The target is the SseB protein N-terminal domain-containing protein from Streptomyces, possibly just one domain of it. Its binding site spans strands, loops and a helix, mixing hydrophobic side chains with charged ones.

Target sequence: MTAVPPQETPYQPFDLGKELRALVLATAPRLFVVARIHPYEDTGESDVEIAAWGMAHEDGRTEVVGPGQRLVLASPERVEAWFSRGGVTAQLVWLAPATAASLGPGLAA

The binder was an antibody Fv, starting from: VH: EVQLVQSGAEVKKPGSSVKVSCKASGYTSKYDTIHWVRQAPGQGLEWIGEIYPHYGTKKYNQKFKDRATLTVDKSTSTAYMELSSLRSEDTAVYYCAREDLGSFILGLDVWGQGTLVTVSS VL: DIQMTQSPSSVSASVGDRVTITCKASQSVDEFYAWYQQKPGKSPKLLIYKVTSLQSGVPSRFSDSGSGTDFTLTISSLQPEDFATYFCQQFGSSPWTFGGGTKVEIK

In silico complex, binder last:
Amino acid sequence: MTAVPPQETPYQPFDLGKELRALVLATAPRLFVVARIHPYEDTGESDVEIAAWGMAHEDGRTEVVGPGQRLVLASPERVEAWFSRGGVTAQLVWLAPATAASLGPGLAA
Amino acid sequence: EVQLVQSGAEVKKPGSSVKVSCKASGYTSKYDTIHWVRQAPGQGLEWIGEIYPHYGTKKYNQKFKDRATLTVDKSTSTAYMELSSLRSEDTAVYYCAREDLGSFILGLDVWGQGTLVTVSS
Amino acid sequence: DIQMTQSPSSVSASVGDRVTITCKASQSVDEFYAWYQQKPGKSPKLLIYKVTSLQSGVPSRFSDSGSGTDFTLTISSLQPEDFATYFCQQFGSSPWTFGGGTKVEIK
Repeated sequence: MTAVPPQETPYQPFDLGKELRALVLATAPRLFVVARIHPYEDTGESDVEIAAWGMAHEDGRTEVVGPGQRLVLASPERVEAWFSRGGVTAQLVWLAPATAASLGPGLAA
Repeated sequence: EVQLVQSGAEVKKPGSSVKVSCKASGYTSKYDTIHWVRQAPGQGLEWIGEIYPHYGTKKYNQKFKDRATLTVDKSTSTAYMELSSLRSEDTAVYYCAREDLGSFILGLDVWGQGTLVTVSS
Repeated sequence: DIQMTQSPSSVSASVGDRVTITCKASQSVDEFYAWYQQKPGKSPKLLIYKVTSLQSGVPSRFSDSGSGTDFTLTISSLQPEDFATYFCQQFGSSPWTFGGGTKVEIK
């Protein structure tokens, strides 16, 4: 039986990859698409347009991107109003939060 | 490139109606709206209303709601604005203009050449 | 209706001058406004909309600033082709309304 060398430390207090992932999750904006609902006059049926993708920051600042353009407004509510022009209804459809899923069951109710 | 070509000038008597056409050519999107705006001689711009050609939905300035009718013929890509019960103060250049709701461009980025409607007493 | 009060109503300026046009809304229109140029006998032309984006083909000497109720269009170095009337417009509330216009005359 050989003498056991000093054990490799089983606990590295620093894992850059884990720390970076935790930071990303703690600071990630909320993602959404802007959906516009276009009712047909004659049938009342509706067509749904995906008009833009966006992210809402913790301070309320909300950025949306579309073909060749970027828009930054003070809140998600202002983005919804921006896209509701022309008599159409716009609705933000929030993606299922990867941050909530990544936080694990201990944070979900 | 989208172009809007309007019908020619018209002279009307008070109490009659006028129907101005606006034909779209070039690439258009089903999300385009057509707006109607008028400009009396030497005056500013006044919004009459809007129509979605693809969806058929409309919205009017309340000032014109009882006299203006916006329609579209999808088969010819032509929008129409009819104004009834004409008065001398309806004398103006009538414009159609496009808003592309499929982009982030806000405002009327393509305009027709205008149609002068003269209402003579 | 939201009133758009535009000033000045006219300005005479020389080529190379900086021209500033102001528009005030009677209540906040947030970011929902645009600027148009209209030359005599022509249709209006979209210059600038809220996102501080110039319409394609608009010279960089045109810029705007402001939000809410107060907006400013600036022409940093006036050119002979800039002789026109300029209008602001709001999209924040129906009906859409325009400013009364500013006629820019080249000396």

Every structure and binding effect described here was predicted, and none was measured. Residues are numbered sequentially along each chain, not by an antibody scheme.

At the start, heavy-chain CDR-H1 and CDR-H2 met the target around H38, Y40 and D47. CDR-H3 reached target L71, W82, F83 and R85, while the light chain lay near target L73, R78 and W82. Each round mutated the parent sequence, meaning the best design so far.

Round 1 tried heavy-chain S103→T, at a CDR-H3 position with no lasting target contact. The variant scored about level with the parent sequence and was not kept. Threonine only grazed target Q69, so its extra methyl group probably had little to do.

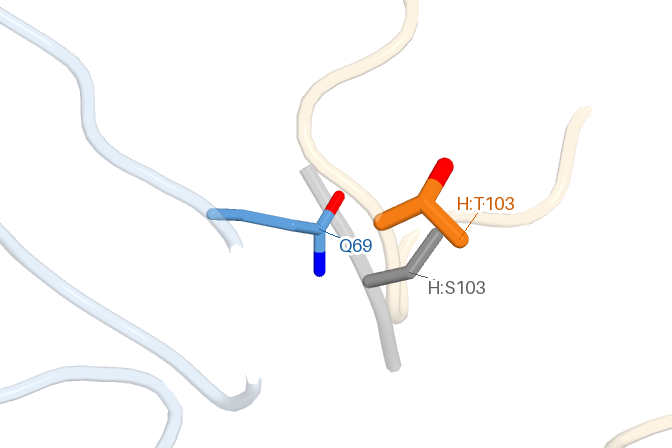
Heavy-chain S103→T near target Q69, with the old side chain gray, the new one orange and target residues blue. Here and below, any dashes link polar atoms that lie close in one sampled model; the description keeps to bonds found in a majority of the models.

In round 2, heavy-chain T33→L replaced a CDR-H1 threonine that had no regular partner on the target. This design was predicted to bind better and became the parent sequence. Leucine rested against target G86, taking over a contact from heavy-chain E50, while light-chain K50 gained contacts with target L71 and V72. Glycine leaves its backbone exposed, and the longer leucine may have covered it better.

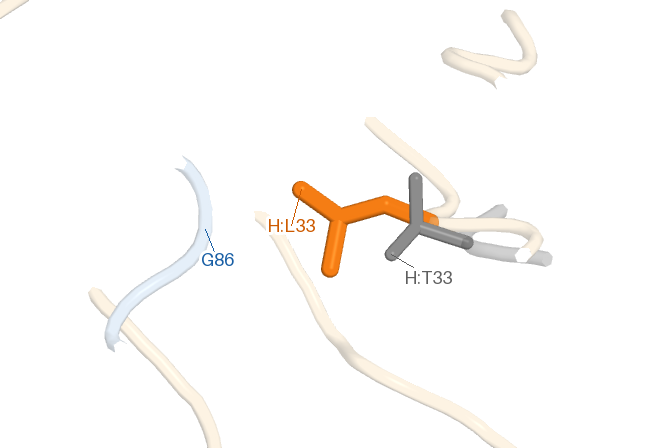
Heavy-chain T33→L beside target G86.

Round 3 tested heavy-chain G56→R in CDR-H2, where glycine just brushed target E41. Predicted binding hardly moved, and glycine stayed. Despite its opposite charge, arginine also only skimmed E41, forming no salt bridge.

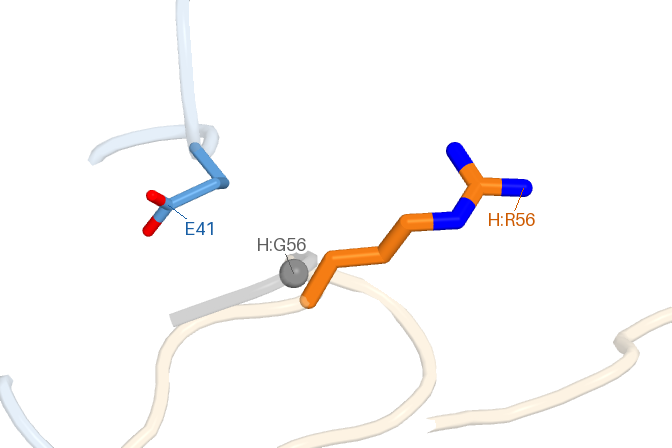
Heavy-chain G56→R near target E41.

Round 4 paired heavy-chain E99→D and L106→Q in CDR-H3. The glutamate had formed a salt bridge with target R85, and the leucine had leaned on target W82 and R85. The pair scored about the same as the parent sequence and was set aside. Aspartate preserved the bridge, while glutamine kept the packing and added hydrogen bonds to both residues. Those bonds may only have repaid the cost of taking a polar group out of water.

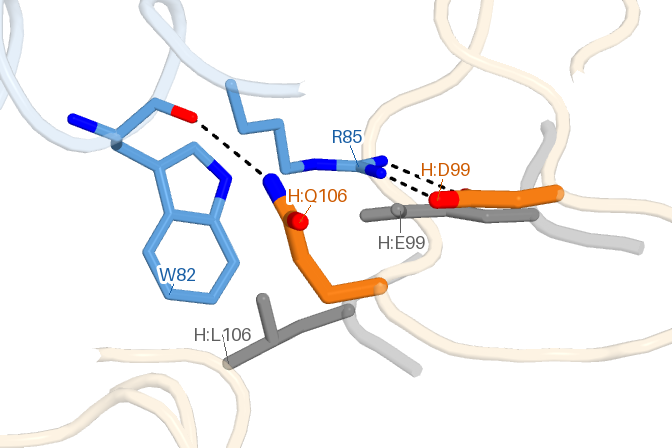
Heavy-chain L106→Q and E99→D with target W82 and R85.

Round 5 combined heavy-chain Y55→F with light-chain E31→D. The CDR-H2 tyrosine had nestled among target H38, P39, Y40 and D47, hydrogen-bonding to D47 and, backbone to backbone, to E41. The CDR-L1 glutamate had touched target L73 and formed a salt bridge with R78. The variant was expected to be a weaker binder and was dropped. Phenylalanine lost both hydrogen bonds, neighboring heavy-chain H54 let go of target Y40, and the shorter aspartate lost contact. Either the missing hydroxyl or the reduced reach could have been responsible.

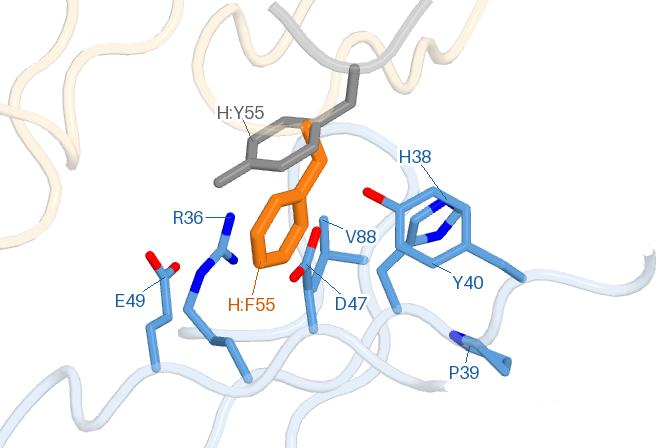
Heavy-chain Y55→F among target H38, Y40, D47, E49 and V88.

Heavy-chain Y52→A and L101→D made up round 6. The CDR-H2 tyrosine had hydrogen-bonded to target H38 and touched V88, while the CDR-H3 leucine had lain against target R85, its backbone bonded to R36. Predicted binding was essentially unchanged, so the parent sequence stood. Alanine lost contact, but aspartate kept the backbone bond. Neither large side chain seemed essential here, though opposing effects could have cancelled.

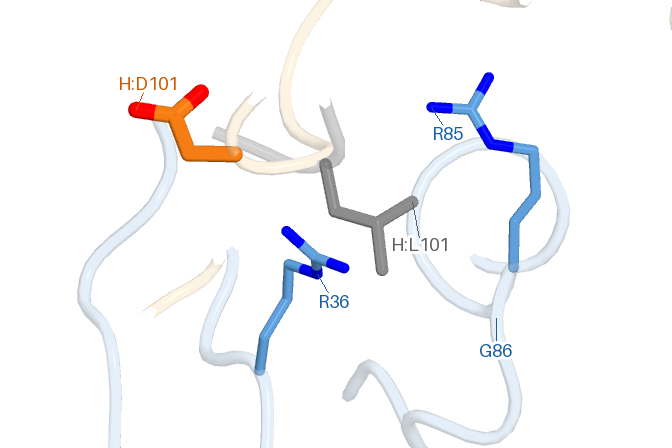
Heavy-chain L101→D with target R36, R85 and G86.

Round 7 introduced heavy-chain L33→I and T57→I. The leucine had covered target G86, and the CDR-H2 threonine had lightly touched target P39 and E41. The result was a near tie, and neither mutation was kept. Heavy-chain I33 still covered G86, and I57 settled against target P39 and G87, extra packing that brought no evident benefit.

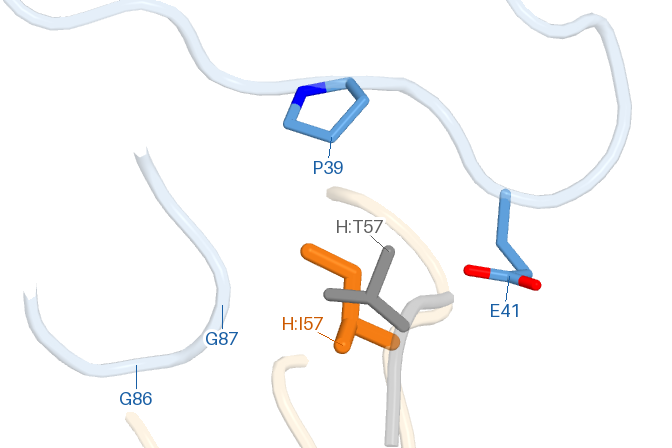
Heavy-chain T57→I with target P39, E41, G86 and G87.

Round 8 joined heavy-chain S103→T to L108→Y, both in CDR-H3. The serine had grazed target Q69, and the leucine had made no consistent contact. This variant scored above the parent sequence, and both mutations were carried forward. Threonine still only grazed Q69 and tyrosine stayed off the target, so their contacts did not explain the gain. Since S103→T alone had been neutral earlier, an indirect effect of the tyrosine on loop shape is plausible.

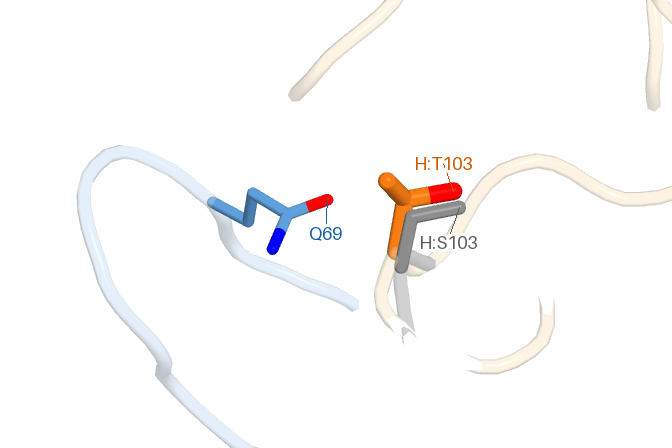
Heavy-chain S103→T beside target Q69.

In round 9, heavy-chain Y52→D and G56→N replaced a ring resting on target H38 and a glycine skimming target E41. The design was predicted to bind far worse and was discarded. Neither new residue held a contact, and heavy-chain H54 and Y55 lost their hydrogen bonds to target Y40 and E41. This suggested a disturbed CDR-H2 loop, which either mutation might have caused.

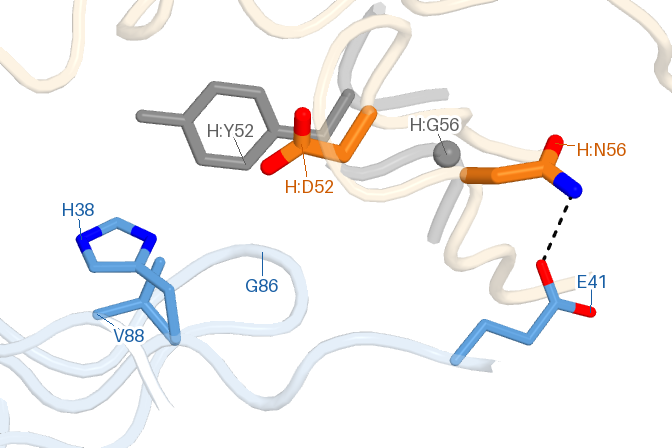
Heavy-chain Y52→D and G56→N with target H38, E41, G86 and V88.

Round 10 tried heavy-chain E99→D, at the salt bridge to target R85, with light-chain S53→T, whose CDR-L2 serine had hydrogen-bonded to the backbone of target R70. It scored on a par with the parent sequence, which remained in place. Aspartate again held the bridge, suggesting that charge mattered more than length. Threonine lost the backbone bond at little apparent cost.

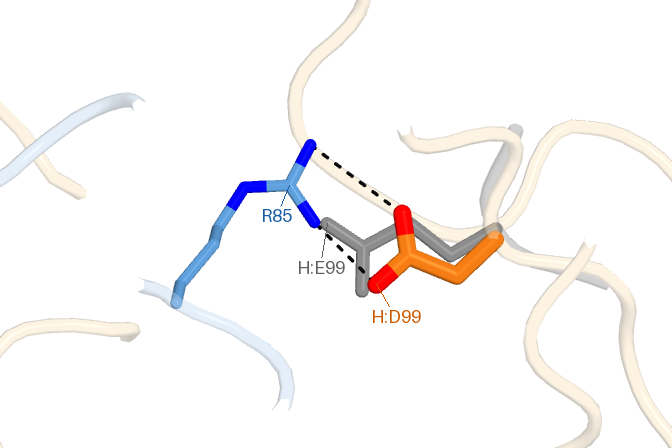
Heavy-chain E99→D beside target R85.

Round 11 brought heavy-chain Y52→E and light-chain S53→E, at positions contacting target H38 and R70, respectively. The variant scored below the parent sequence and was dropped. The heavy-chain glutamate only brushed target H38, G87 and V88, and the light-chain one found no partner. Alanine and threonine had been tolerated at these positions, so added negative charge was a likelier cause than lost contacts alone.

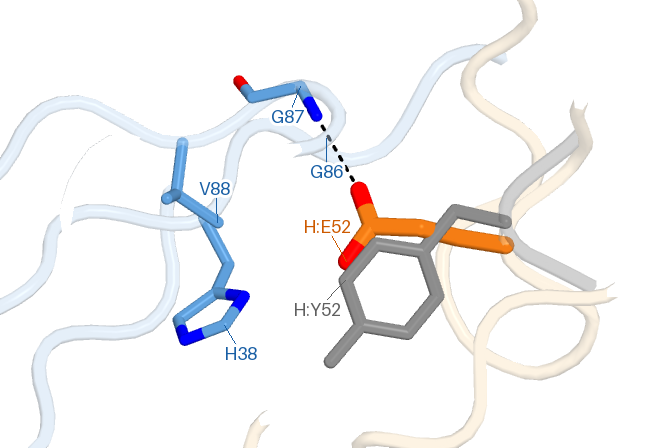
Heavy-chain Y52→E with target H38, G86, G87 and V88.

Round 12 made one mutation, heavy-chain E50→H, where the CDR-H2 glutamate had faint contact with target G86 and G87. Binding was expected to be similar, and glutamate was retained. Histidine lay against G86 and hydrogen-bonded to its backbone, but heavy-chain L33 lost its own contact there, so the exchange may have been even.

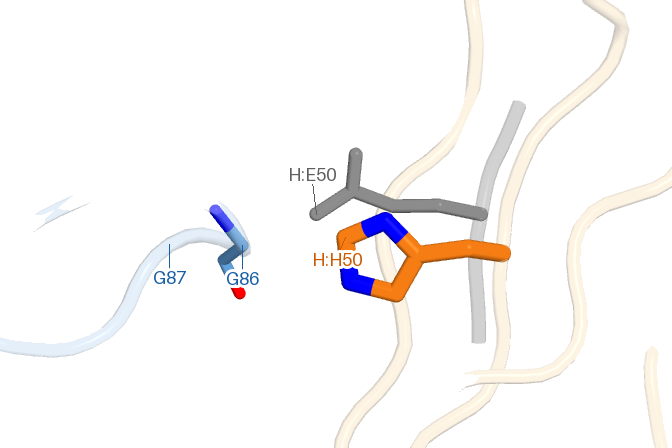
Heavy-chain E50→H near target G86 and G87.

Round 13 combined heavy-chain Y55→D with light-chain E31→Q. The tyrosine had engaged target H38, Y40, E41 and D47, and the glutamate had met target L73 and R78. This design was expected to be a far weaker binder and was not kept. Its placement on the target was too uncertain to describe new contacts. Swapping a ring for an acid near target D47 could have hurt, as could removing the charge that paired with R78.

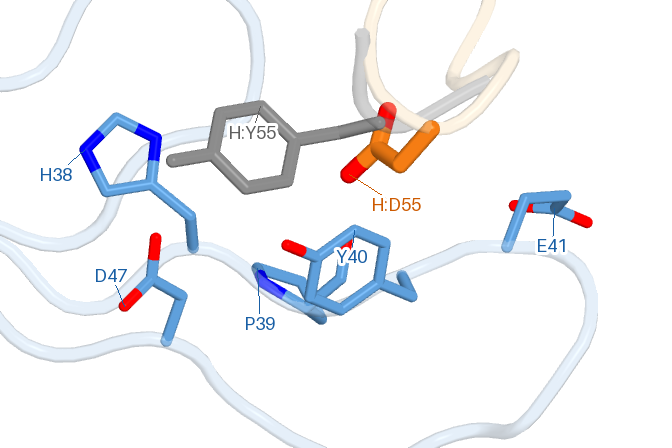
Heavy-chain Y55→D, laid onto the parent sequence's pose, with target H38, P39, Y40, E41 and D47.

Round 14 tested heavy-chain L101→F and light-chain F32→M. The leucine had contacted target R36 and R85, and the CDR-L1 phenylalanine had sat against target A81 and W82. Predicted to bind better, this variant became the parent sequence. The pose shifted, with the new ring meeting target R36, W82, F83 and R85, and methionine reaching target L71, L73 and W82. Heavy-chain E50 also gained a salt bridge to R85. Aromatic rings pack well against both arginines and other rings, and flexible methionine suits hydrophobic surfaces, so either mutation may have helped.

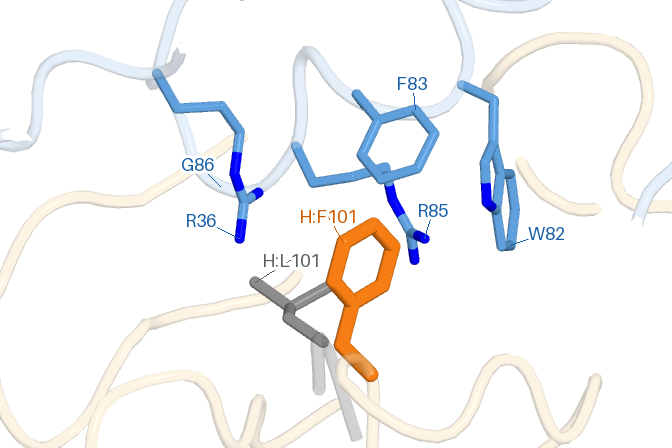
Heavy-chain L101→F among target R36, W82, F83 and R85.

In round 15 came heavy-chain Y31→F and E50→H. The CDR-H1 tyrosine had rested on target H38 and E49, while the glutamate now held target R85 and G86. The pair was predicted to bind worse and was set aside. In a shifted pose, phenylalanine kept the tyrosine's partners, while histidine held G86 but lost the salt bridge. That bridge had been absent in round 12, which may explain the different outcome, although Y31→F could have contributed.

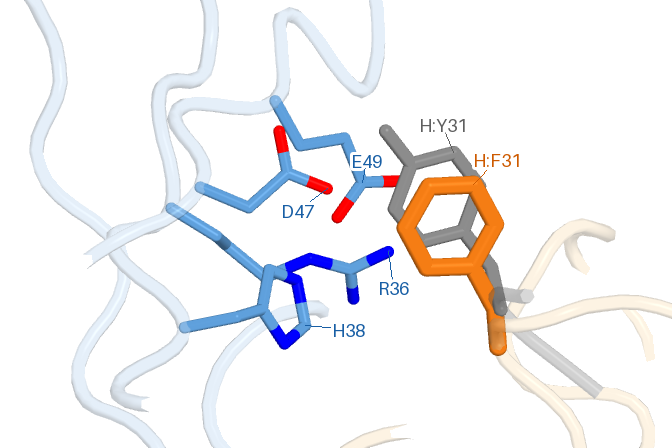
Heavy-chain Y31→F with target R36, H38, D47 and E49.

Round 16 paired heavy-chain L33→I with G56→L. The leucine now lay against target R85, and the glycine still skimmed target E41. The variant scored far below the parent sequence and was discarded. Isoleucine lost contact, the new leucine met target D42, and heavy-chain E50 and Y52 both lost their hold on R85. Isoleucine at 33 and a bulky arginine at 56 had been tolerated earlier, so the newer pose may have been less forgiving at either position.

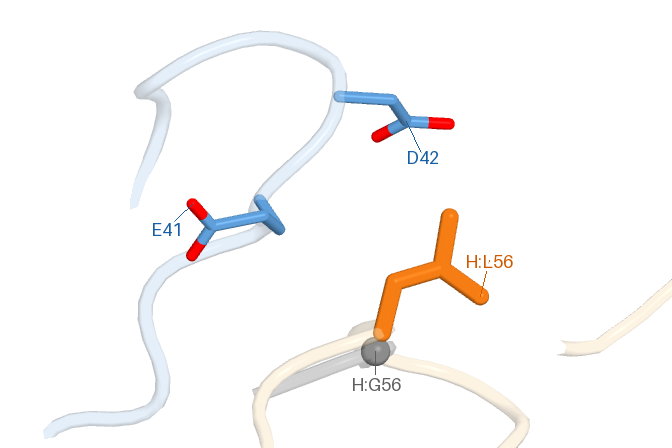
Heavy-chain G56→L near target E41 and D42.

The best design came from round 14, carrying heavy-chain T33→L, L101→F, S103→T and L108→Y, plus light-chain F32→M. It was predicted to bind far better than the start, with a confidently modelled interface.

Final sequence: VH: EVQLVQSGAEVKKPGSSVKVSCKASGYTSKYDLIHWVRQAPGQGLEWIGEIYPHYGTKKYNQKFKDRATLTVDKSTSTAYMELSSLRSEDTAVYYCAREDFGTFILGYDVWGQGTLVTVSS VL: DIQMTQSPSSVSASVGDRVTITCKASQSVDEMYAWYQQKPGKSPKLLIYKVTSLQSGVPSRFSDSGSGTDFTLTISSLQPEDFATYFCQQFGSSPWTFGGGTKVEIK

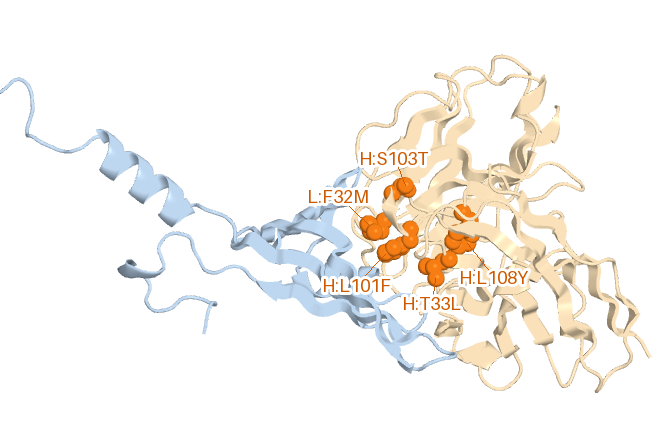
The whole final complex, with the target pale blue, the binder pale orange and side chains that differ from the start as orange spheres.

The predictions favor hydrophobic cover for target L71, L73, W82 and F83, supplied by heavy-chain F101, F104 and L106 and light-chain M32. Around target R85, they favor leucine at heavy-chain 33, glutamate at 50 and either acid at 99. They also favor keeping heavy-chain Y55, which both packs and hydrogen-bonds in the patch formed by target H38, Y40 and D47. Salt bridges from heavy-chain K30 to target D47 and from light-chain D30 to target R78 add to the interface, though these positions, like heavy-chain F104, were never varied.

The warnings all come from paired mutations, so they are tentative. The predictions disfavor acids at heavy-chain 52 and 55, replacing heavy-chain Y55 together with light-chain E31, and changes that loosen CDR-H2 from target Y40 or break an established salt bridge to target R85.